# A nanobody against ribosomal protein uL24

The starting design was a 118-residue nanobody set against the bacterial large ribosomal subunit protein uL24. All structures and effects described here came from a prediction model and may not reflect real binding.

Target sequence: MRKIRKGDEVVVIAGKDKGRRGTVLRVVDDERVVVEGINKVKKHQRPNPLKGTTGGIIEKEMPIHVSNVAIFNPHTQKPDRVGFKILEDKRKVRYFKSNGEVIDV

Starting nanobody: QVQLVETGGGLVQAGGSLRLSCATSGFDVSKAMTGWYRQAPGKERELVASITRLGSILYADSVKGRFTISRDNAKNTISLEMNSLKPDDTAVYYCNINKPGDPDNNNWGQGTQVTVSS

Predicted complex (target, then binder):
């Protein structure tokens, strides 16, 4: 069960983007995620006349390692860690470790 | 400059309903984590509900099933539909925009009072 999922708000805790916050746009694999506005690189994009794109140099978010991010806890407005617990209906859910509040709804 | 204006508060009897609205300007609500918070006298501000940029919604346990948060990107507004109100819901309610990128950049409205009488 992954600690960080698509749609989570996260804070970068290491590297060049340390301190910045953004939304997880996708989970690439068990170790890497793409976060909006984070780890942007310049990339050459080929023109695609069918889509109306002229190509050129664009900025694109590239994957970063999950160890470089922490979940953002809206209850405390601070970075936090993720725990797992089993509810009475046997669902396994994530919770914010700092205050015990459930993440998954 | 981001500006937030809450409306829709007031006095209501227990079991009643209110709809709060937050008019925003200076920033596109679709690009930020947004939410409603509340503060009762003598207590710390607490989360009521939040919406992430991609639309994931989180509610405080105390309001689940009774409150509904929504975001209207075209009108640049954030709303809170409050049903089955209880005296414990009495508080000043604040709209919040937490802009991406900045570690401590929170934007808050002035708040609107909600008072629920028994």
């Amino acid at each position: 069960m992954r600690k960080i999922r698509k749609g989570d708000e996260v804070v970068v805790i290491a590297g060049k983007d340390k301190g910045r916050r953004g939304t997880v746009l996708r989970v690439v694999d068990d170790e890497r995620v793409v976060v909006e506005g984070i780890n942007k690189v310049k990339k050459h994009q080929r023109p695609n006349p069918l889509k109306g794109t002229t190509g050129g140099i664009i900025e694109k978010e590239m994957p970063i390692h999950v160890s470089n991010v922490a979940i953002f806890n809206p209850h405390t407005q601070k970075p936090d860690r993720v725990g797992f617990k089993i509810l009475e209906d046997k669902r396994k859910v994530r919770y914010f470790k700092s205050n015990g509040e459930v993440i998954d709804v | 400059q981001v500006q937030l204006v809450e409306t829709g508060g007031g006095l209501v009897q227990a079991g009643g309903s209110l709809r709060l609205s937050c008019a925003t300007s200076g920033f596109d609500v679709s690009k930020a984590m947004t939410g409603w918070y509340r503060q009762a006298p003598g207590k710390e501000r607490e989360l009521v509900a939040s919406i992430t940029r991609l639309g994931s919604i989180l509610y405080a346990d105390s309001v689940k099933g009774r409150f509904t948060i929504s975001r209207d990107n075209a009108k640049n507004t954030i709303s809170l539909e409050m049903n089955s109100l209880k005296p414990d819901d009495t508080a000043v309610y604040y709209c919040n925009i937490n802009k991406p990128g900045d570690p401590d950049n929170n934007n808050w409205g002035q708040g609107t009072q909600v008072t629920v009488s028994s």

Numbering runs sequentially along each chain, without an antibody scheme. The binder's CDR2 lay over target K6, G7 and T23, with its R53 forming a salt bridge to target E36. CDR3 hydrogen-bonded to target R21 and Q77. The binder's M33, Y37, L47 and L58 gathered around target P74. Each mutant was compared with the working design, the best one up to that point.

## The CDR2 and CDR3 contacts

The predicted outcome of T to H at position 52, together with P to D at position 100, was a large loss. Binder T52 had hydrogen-bonded to the backbone of target G7, and binder P100 had grazed target R21. The mutant had no reliable pose, so neither replacement could be singled out.

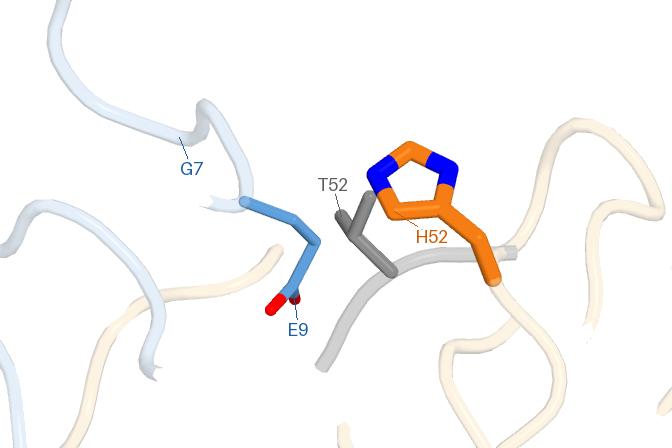
T to H at position 52 beside target G7 and E9, with the old side chain gray, the new one orange and target residues blue. Each close-up shows one of several predicted models, with close polar atoms joined by dashes; the discussion ignores those that don't recur across predictions.

Consider S to L at position 50, which greatly worsened predicted binding. The small serine had only brushed target P74, yet with leucine the model could not place the binder confidently. There was probably little room for a larger side chain.

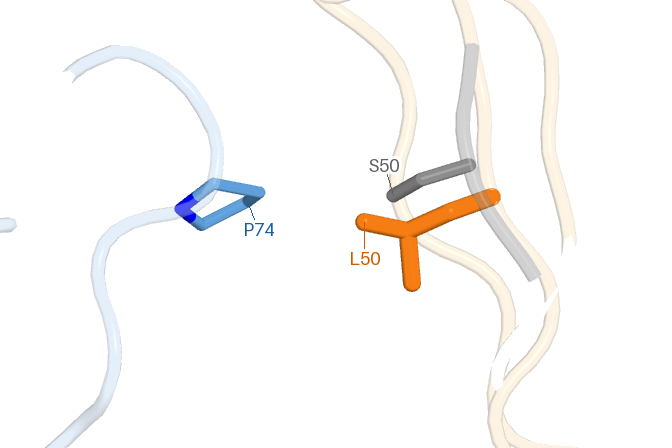
S to L at position 50, with target P74.

Adding N to L at position 98 was expected to make binding tighter. The asparagine had hydrogen-bonded to target R21, whereas leucine packed against both R21 and F72, plausibly suiting the aromatic ring and the arginine's hydrocarbon stem. Binder P103 gained a backbone hydrogen bond to target R21, while binder T52 lost its bond to target G7. This mutant became the working design.

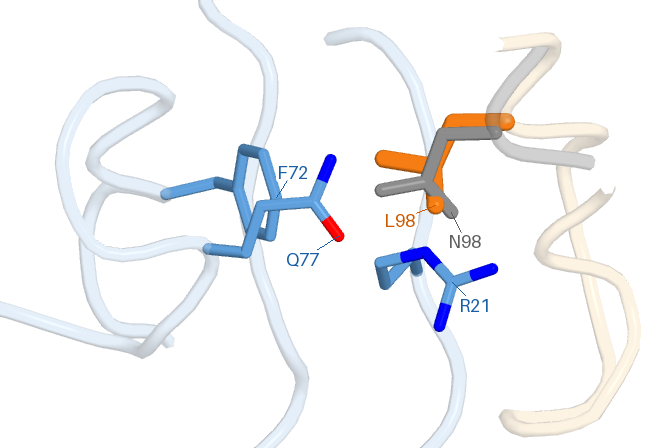
N to L at position 98, with target R21, F72 and Q77.

The modelled result of L to F at position 54 was a loss. Both side chains rested on target K6, G7 and T23, so the ring reached nothing new. Packing increased elsewhere, but binder N96 lost its hydrogen bond to target Q77, which may have mattered more.

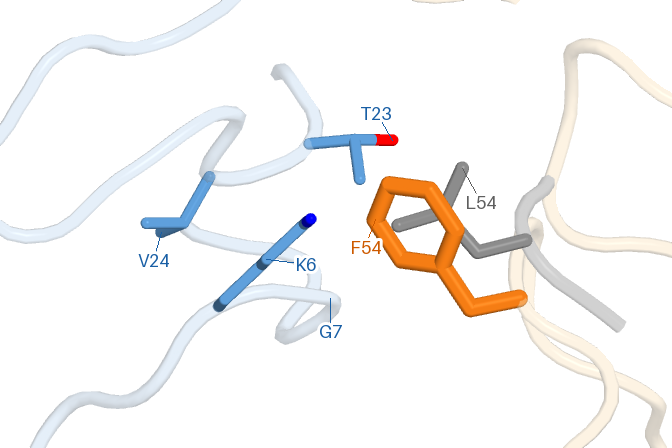
L to F at position 54, with target K6, G7, T23 and V24.

P to H at position 103 worsened predicted binding. The proline had packed on target G19 and made a backbone hydrogen bond to target R21. Histidine kept no steady contact, suggesting that its larger ring fitted this part of the loop poorly.

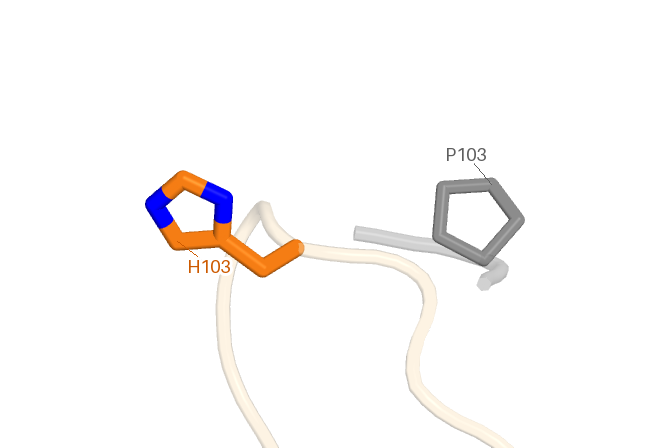
P to H at position 103, with the old binder laid onto the new pose and no target residue near enough to draw.

Adding S to R at position 56 and L to Y at position 58 was predicted to tighten binding. The serine had made no lasting contact, but arginine formed a salt bridge with target D8 and packed on V105, despite the like charge of target R94 nearby. Leucine 58 had rested only on target P74. Tyrosine also covered target F96, I103 and V105 and hydrogen-bonded to the I103 backbone, while binder T52 gained packing on target E9. Either replacement could have helped, and both entered the working design.

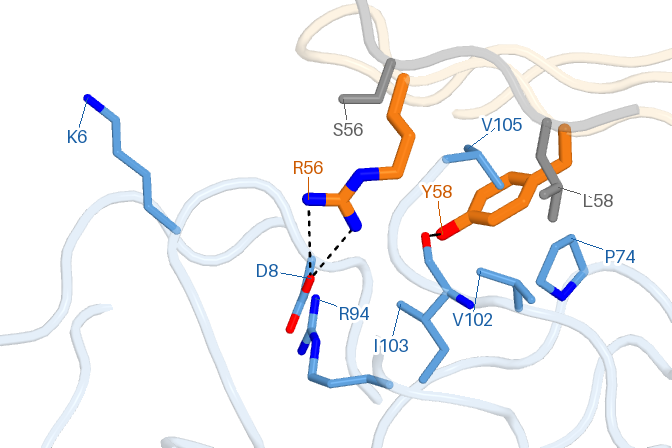
S to R at position 56 and L to Y at position 58, with target K6, D8, P74, R94, I103 and V105.

The computed outcome of reverting L to N at position 98 was essentially no change. Asparagine traded packing on target F72 for a hydrogen bond to target R21. Elsewhere, binder K64 gained a salt bridge with target E101, while binder Y37 lost its bond to target Q77. Leucine stayed, though its earlier advantage apparently depended on the surrounding residues.

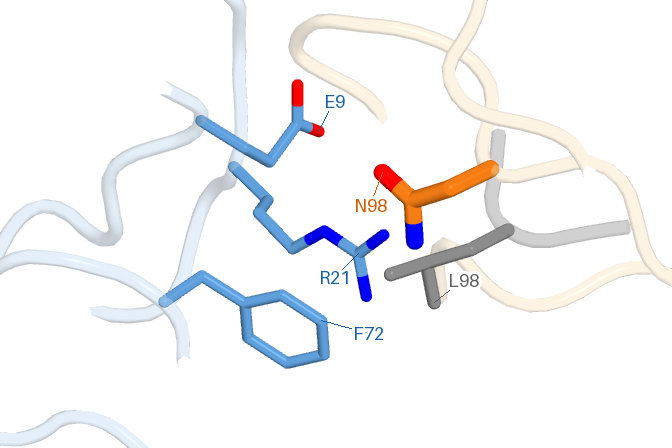
L to N at position 98, with target E9, R21 and F72.

Consider I to Q at position 57 with G to L at position 101, which sharply worsened predicted binding. Binder I57 had scarcely reached target V105, while binder G101 had bonded backbone to backbone with target R21. No dependable pose emerged. A side chain at 101 may have obstructed that close approach, but the replacements were not tested separately.

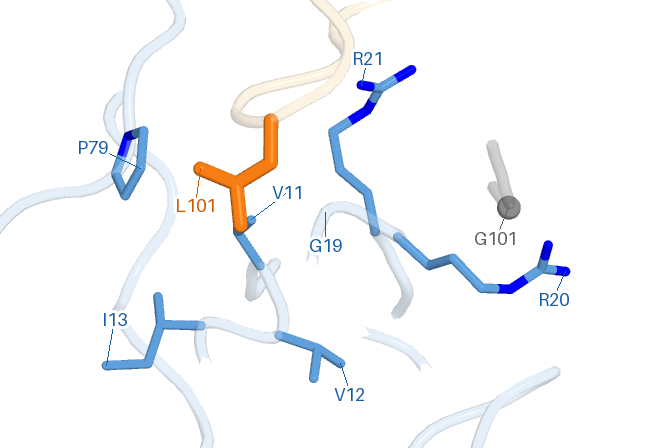
G to L at position 101, laid onto the earlier design's pose, with target residues including G19, R20 and R21.

## Around the target's P74 and Q77

Adding Y to M at position 59 was expected to make little difference. Both residues only skimmed target H75, consistent with a peripheral position. Binder T52 lost its packing on target E9, and the replacement was not kept.

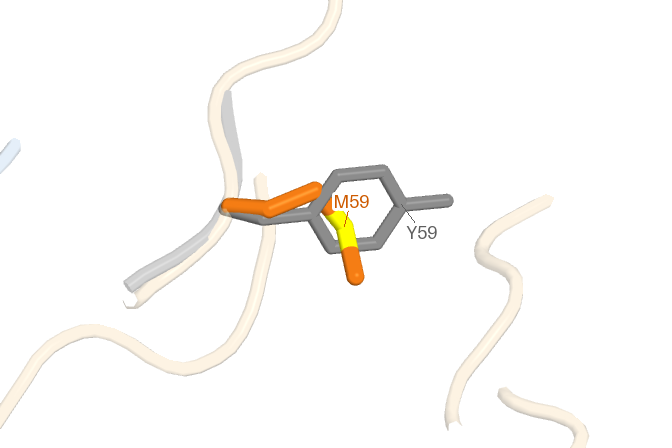
Y to M at position 59, with no target residue near enough to draw.

The predicted effect of T to S at position 52 with Y to W at position 58 was a loss. Serine gave up the threonine's packing on target E9. Tryptophan lay against target H75 and V105, losing the tyrosine's contacts with target P74, F96 and I103, including the hydrogen bond. Binder M33, Y37 and L54 also lost packing, and the cost could not be assigned to one replacement.

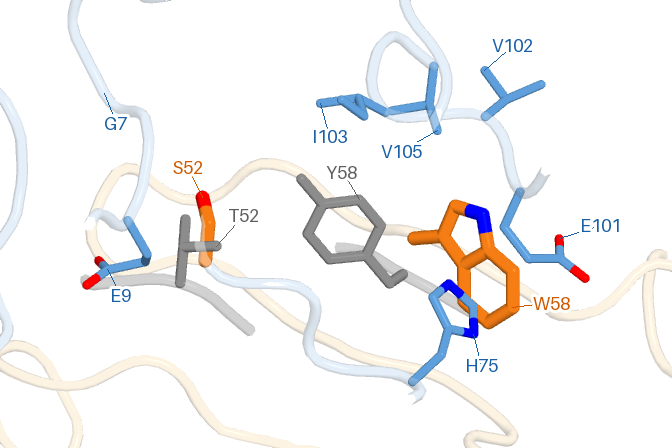
T to S at position 52 and Y to W at position 58, with target residues including E9, H75, I103 and V105.

Y to I at position 58 worsened modelled binding. Of the tyrosine's contacts, isoleucine kept only target P74, and binder R56 came away from target V105. This single replacement suggested that the tyrosine's reach and hydroxyl group offered more than hydrophobicity alone.

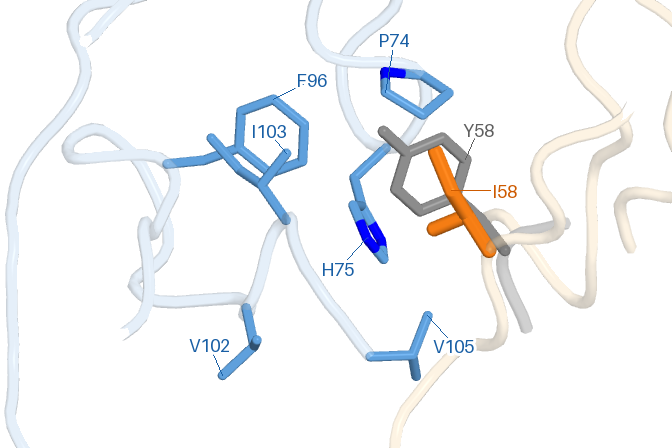
Y to I at position 58, with target P74, H75, F96, V102, I103 and V105.

Adding N to L at position 106 was predicted to weaken binding. The asparagine had hydrogen-bonded to target Q77, which a leucine side chain cannot do. Binder Y37 and N96 also lost their bonds to that glutamine, pointing to an interdependent polar network, and binder D102 lost its salt bridge with target R20.

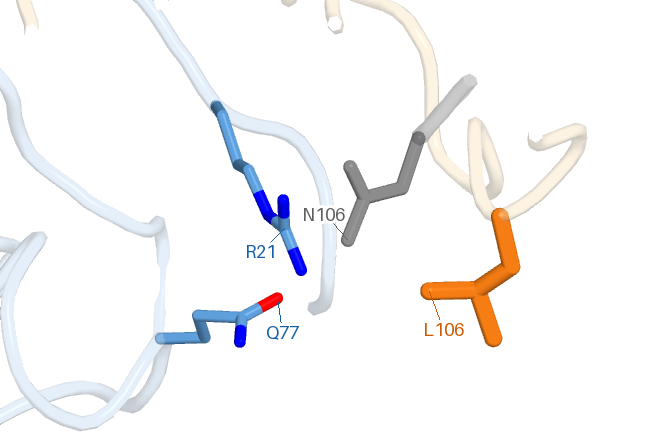
N to L at position 106, with target R21 and Q77.

The computed outcome of S to R at position 50 was a large loss. The serine's light touch on target P74 gave way to a binder that could not be reliably placed. Since nonpolar leucine and charged arginine fared alike, size was the likely problem.

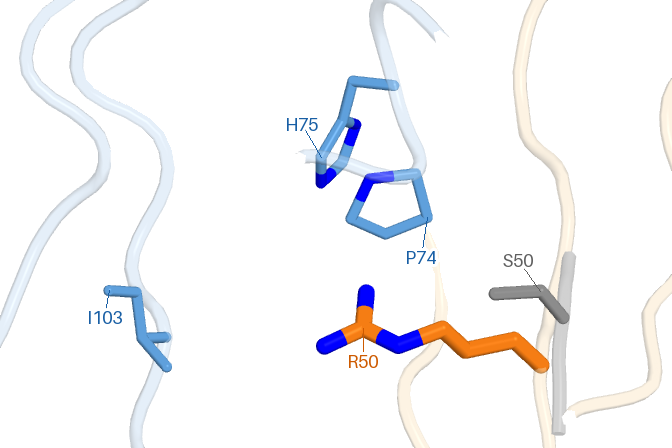
S to R at position 50, with target P74, H75 and I103.

## The target's strands and neighboring loops

Consider P to N at position 103, which left predicted binding about the same. Packing on target G19 faded to glancing contact with G19 and R20, while binder R53 gained a backbone hydrogen bond to target E9. Proline stayed but seemed dispensable, with asparagine perhaps easier to accommodate than histidine.

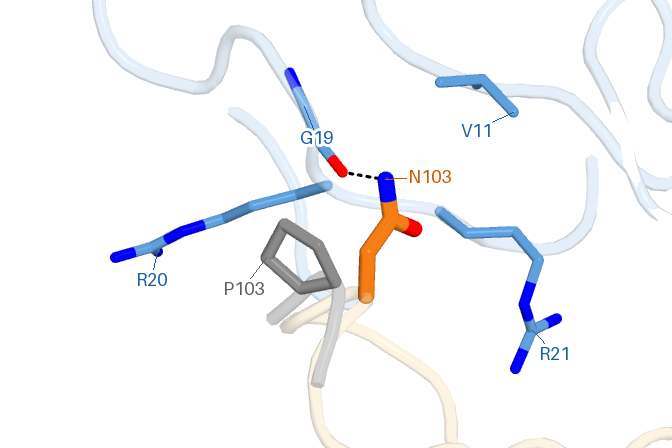
P to N at position 103, with target V11, G19, R20 and R21.

Adding R to K at position 53 and N to D at position 96 was expected to make binding much weaker. Lysine kept the salt bridge with target E36 and shifted its packing to target T23. Aspartate lost the asparagine's hydrogen bond to target Q77, and binder N106 lost its bond there too. Disruption around that glutamine was a plausible cause, though neither replacement was tested alone.

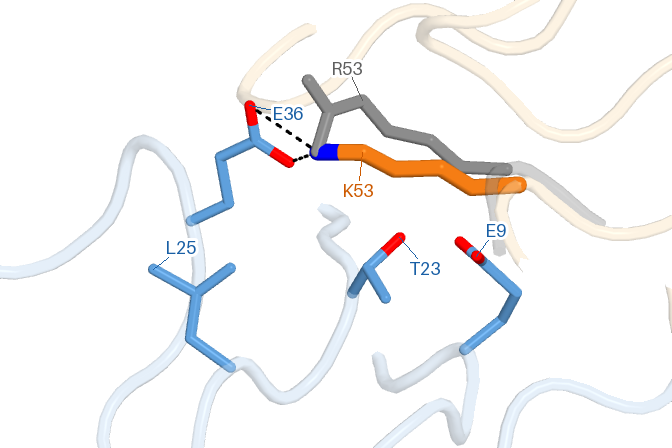
R to K at position 53, with target E9, T23, L25 and E36.

The modelled result of M to L at position 33 with Y to I at position 58 was a loss. Leucine kept the methionine's packing on target E9 and F72 but lost P74, and isoleucine again reached only target P74. Because isoleucine had been unfavorable alone, the effect of position 33 remained unclear.

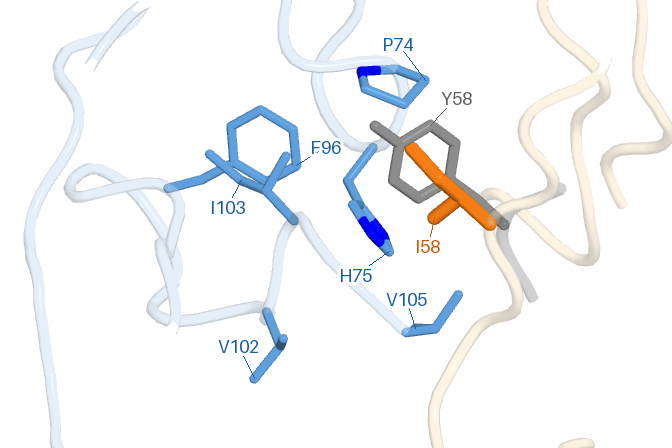
Y to I at position 58, with target P74, H75, F96, V102, I103 and V105.

D to Y at position 102 improved predicted binding. The aspartate had made a salt bridge with target R20 and a backbone hydrogen bond to R21, whereas tyrosine merely grazed R20, so its own contacts did not explain the gain. The benefit may have been indirect, as binder R53 and L98 gained backbone hydrogen bonds to target E9 and R21, respectively. This mutant became the working design.

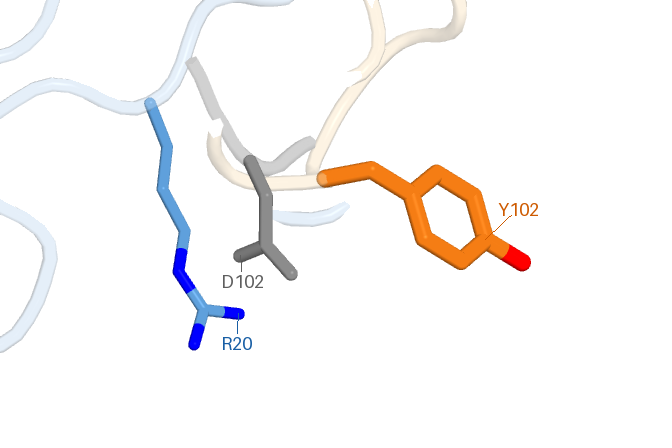
D to Y at position 102, with target R20.

## What the target favored

That mutant was the best overall, with a confidently modelled interface and far better predicted binding than the start. It carried S to R at position 56, L to Y at position 58, N to L at position 98 and D to Y at position 102.

Final nanobody: QVQLVETGGGLVQAGGSLRLSCATSGFDVSKAMTGWYRQAPGKERELVASITRLGRIYYADSVKGRFTISRDNAKNTISLEMNSLKPDDTAVYYCNILKPGYPDNNNWGQGTQVTVSS

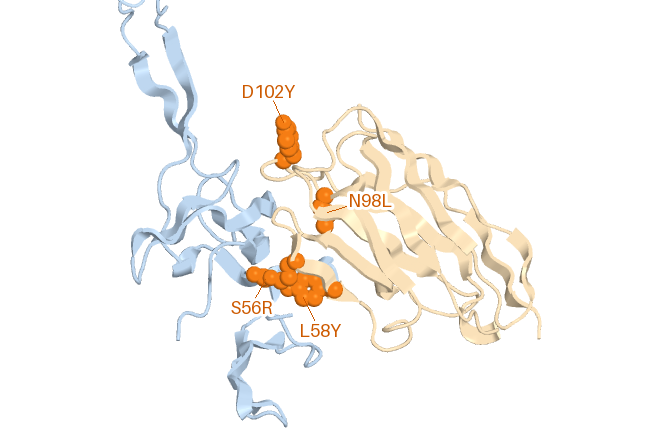
The final complex, with the target pale blue, the binder pale orange and side chains that differ from the start as orange spheres.

The predictions favored tyrosine at binder position 58, spanning the target's hydrophobic P74, F96, I103 and V105 while bonding to the backbone. They also favored polar partners for target Q77, supplied by binder Y37, N96 and N106. Binder R53 and R56 met the acidic target E36 and D8, and binder M33 packed on target F72 and P74, though none was tested alone. Along target R20 and R21, the best design used backbone hydrogen bonds from binder G101 and L98, with tyrosine preferred to aspartate at 102. Leucine at 98 helped in one setting and matched asparagine in another.

The predictions argued against bulk at binder position 50, phenylalanine at 54, isoleucine at 58, histidine at 103 and leucine at 106. Paired replacements also advised caution about enlarging binder T52 or G101, or putting a charge at 96.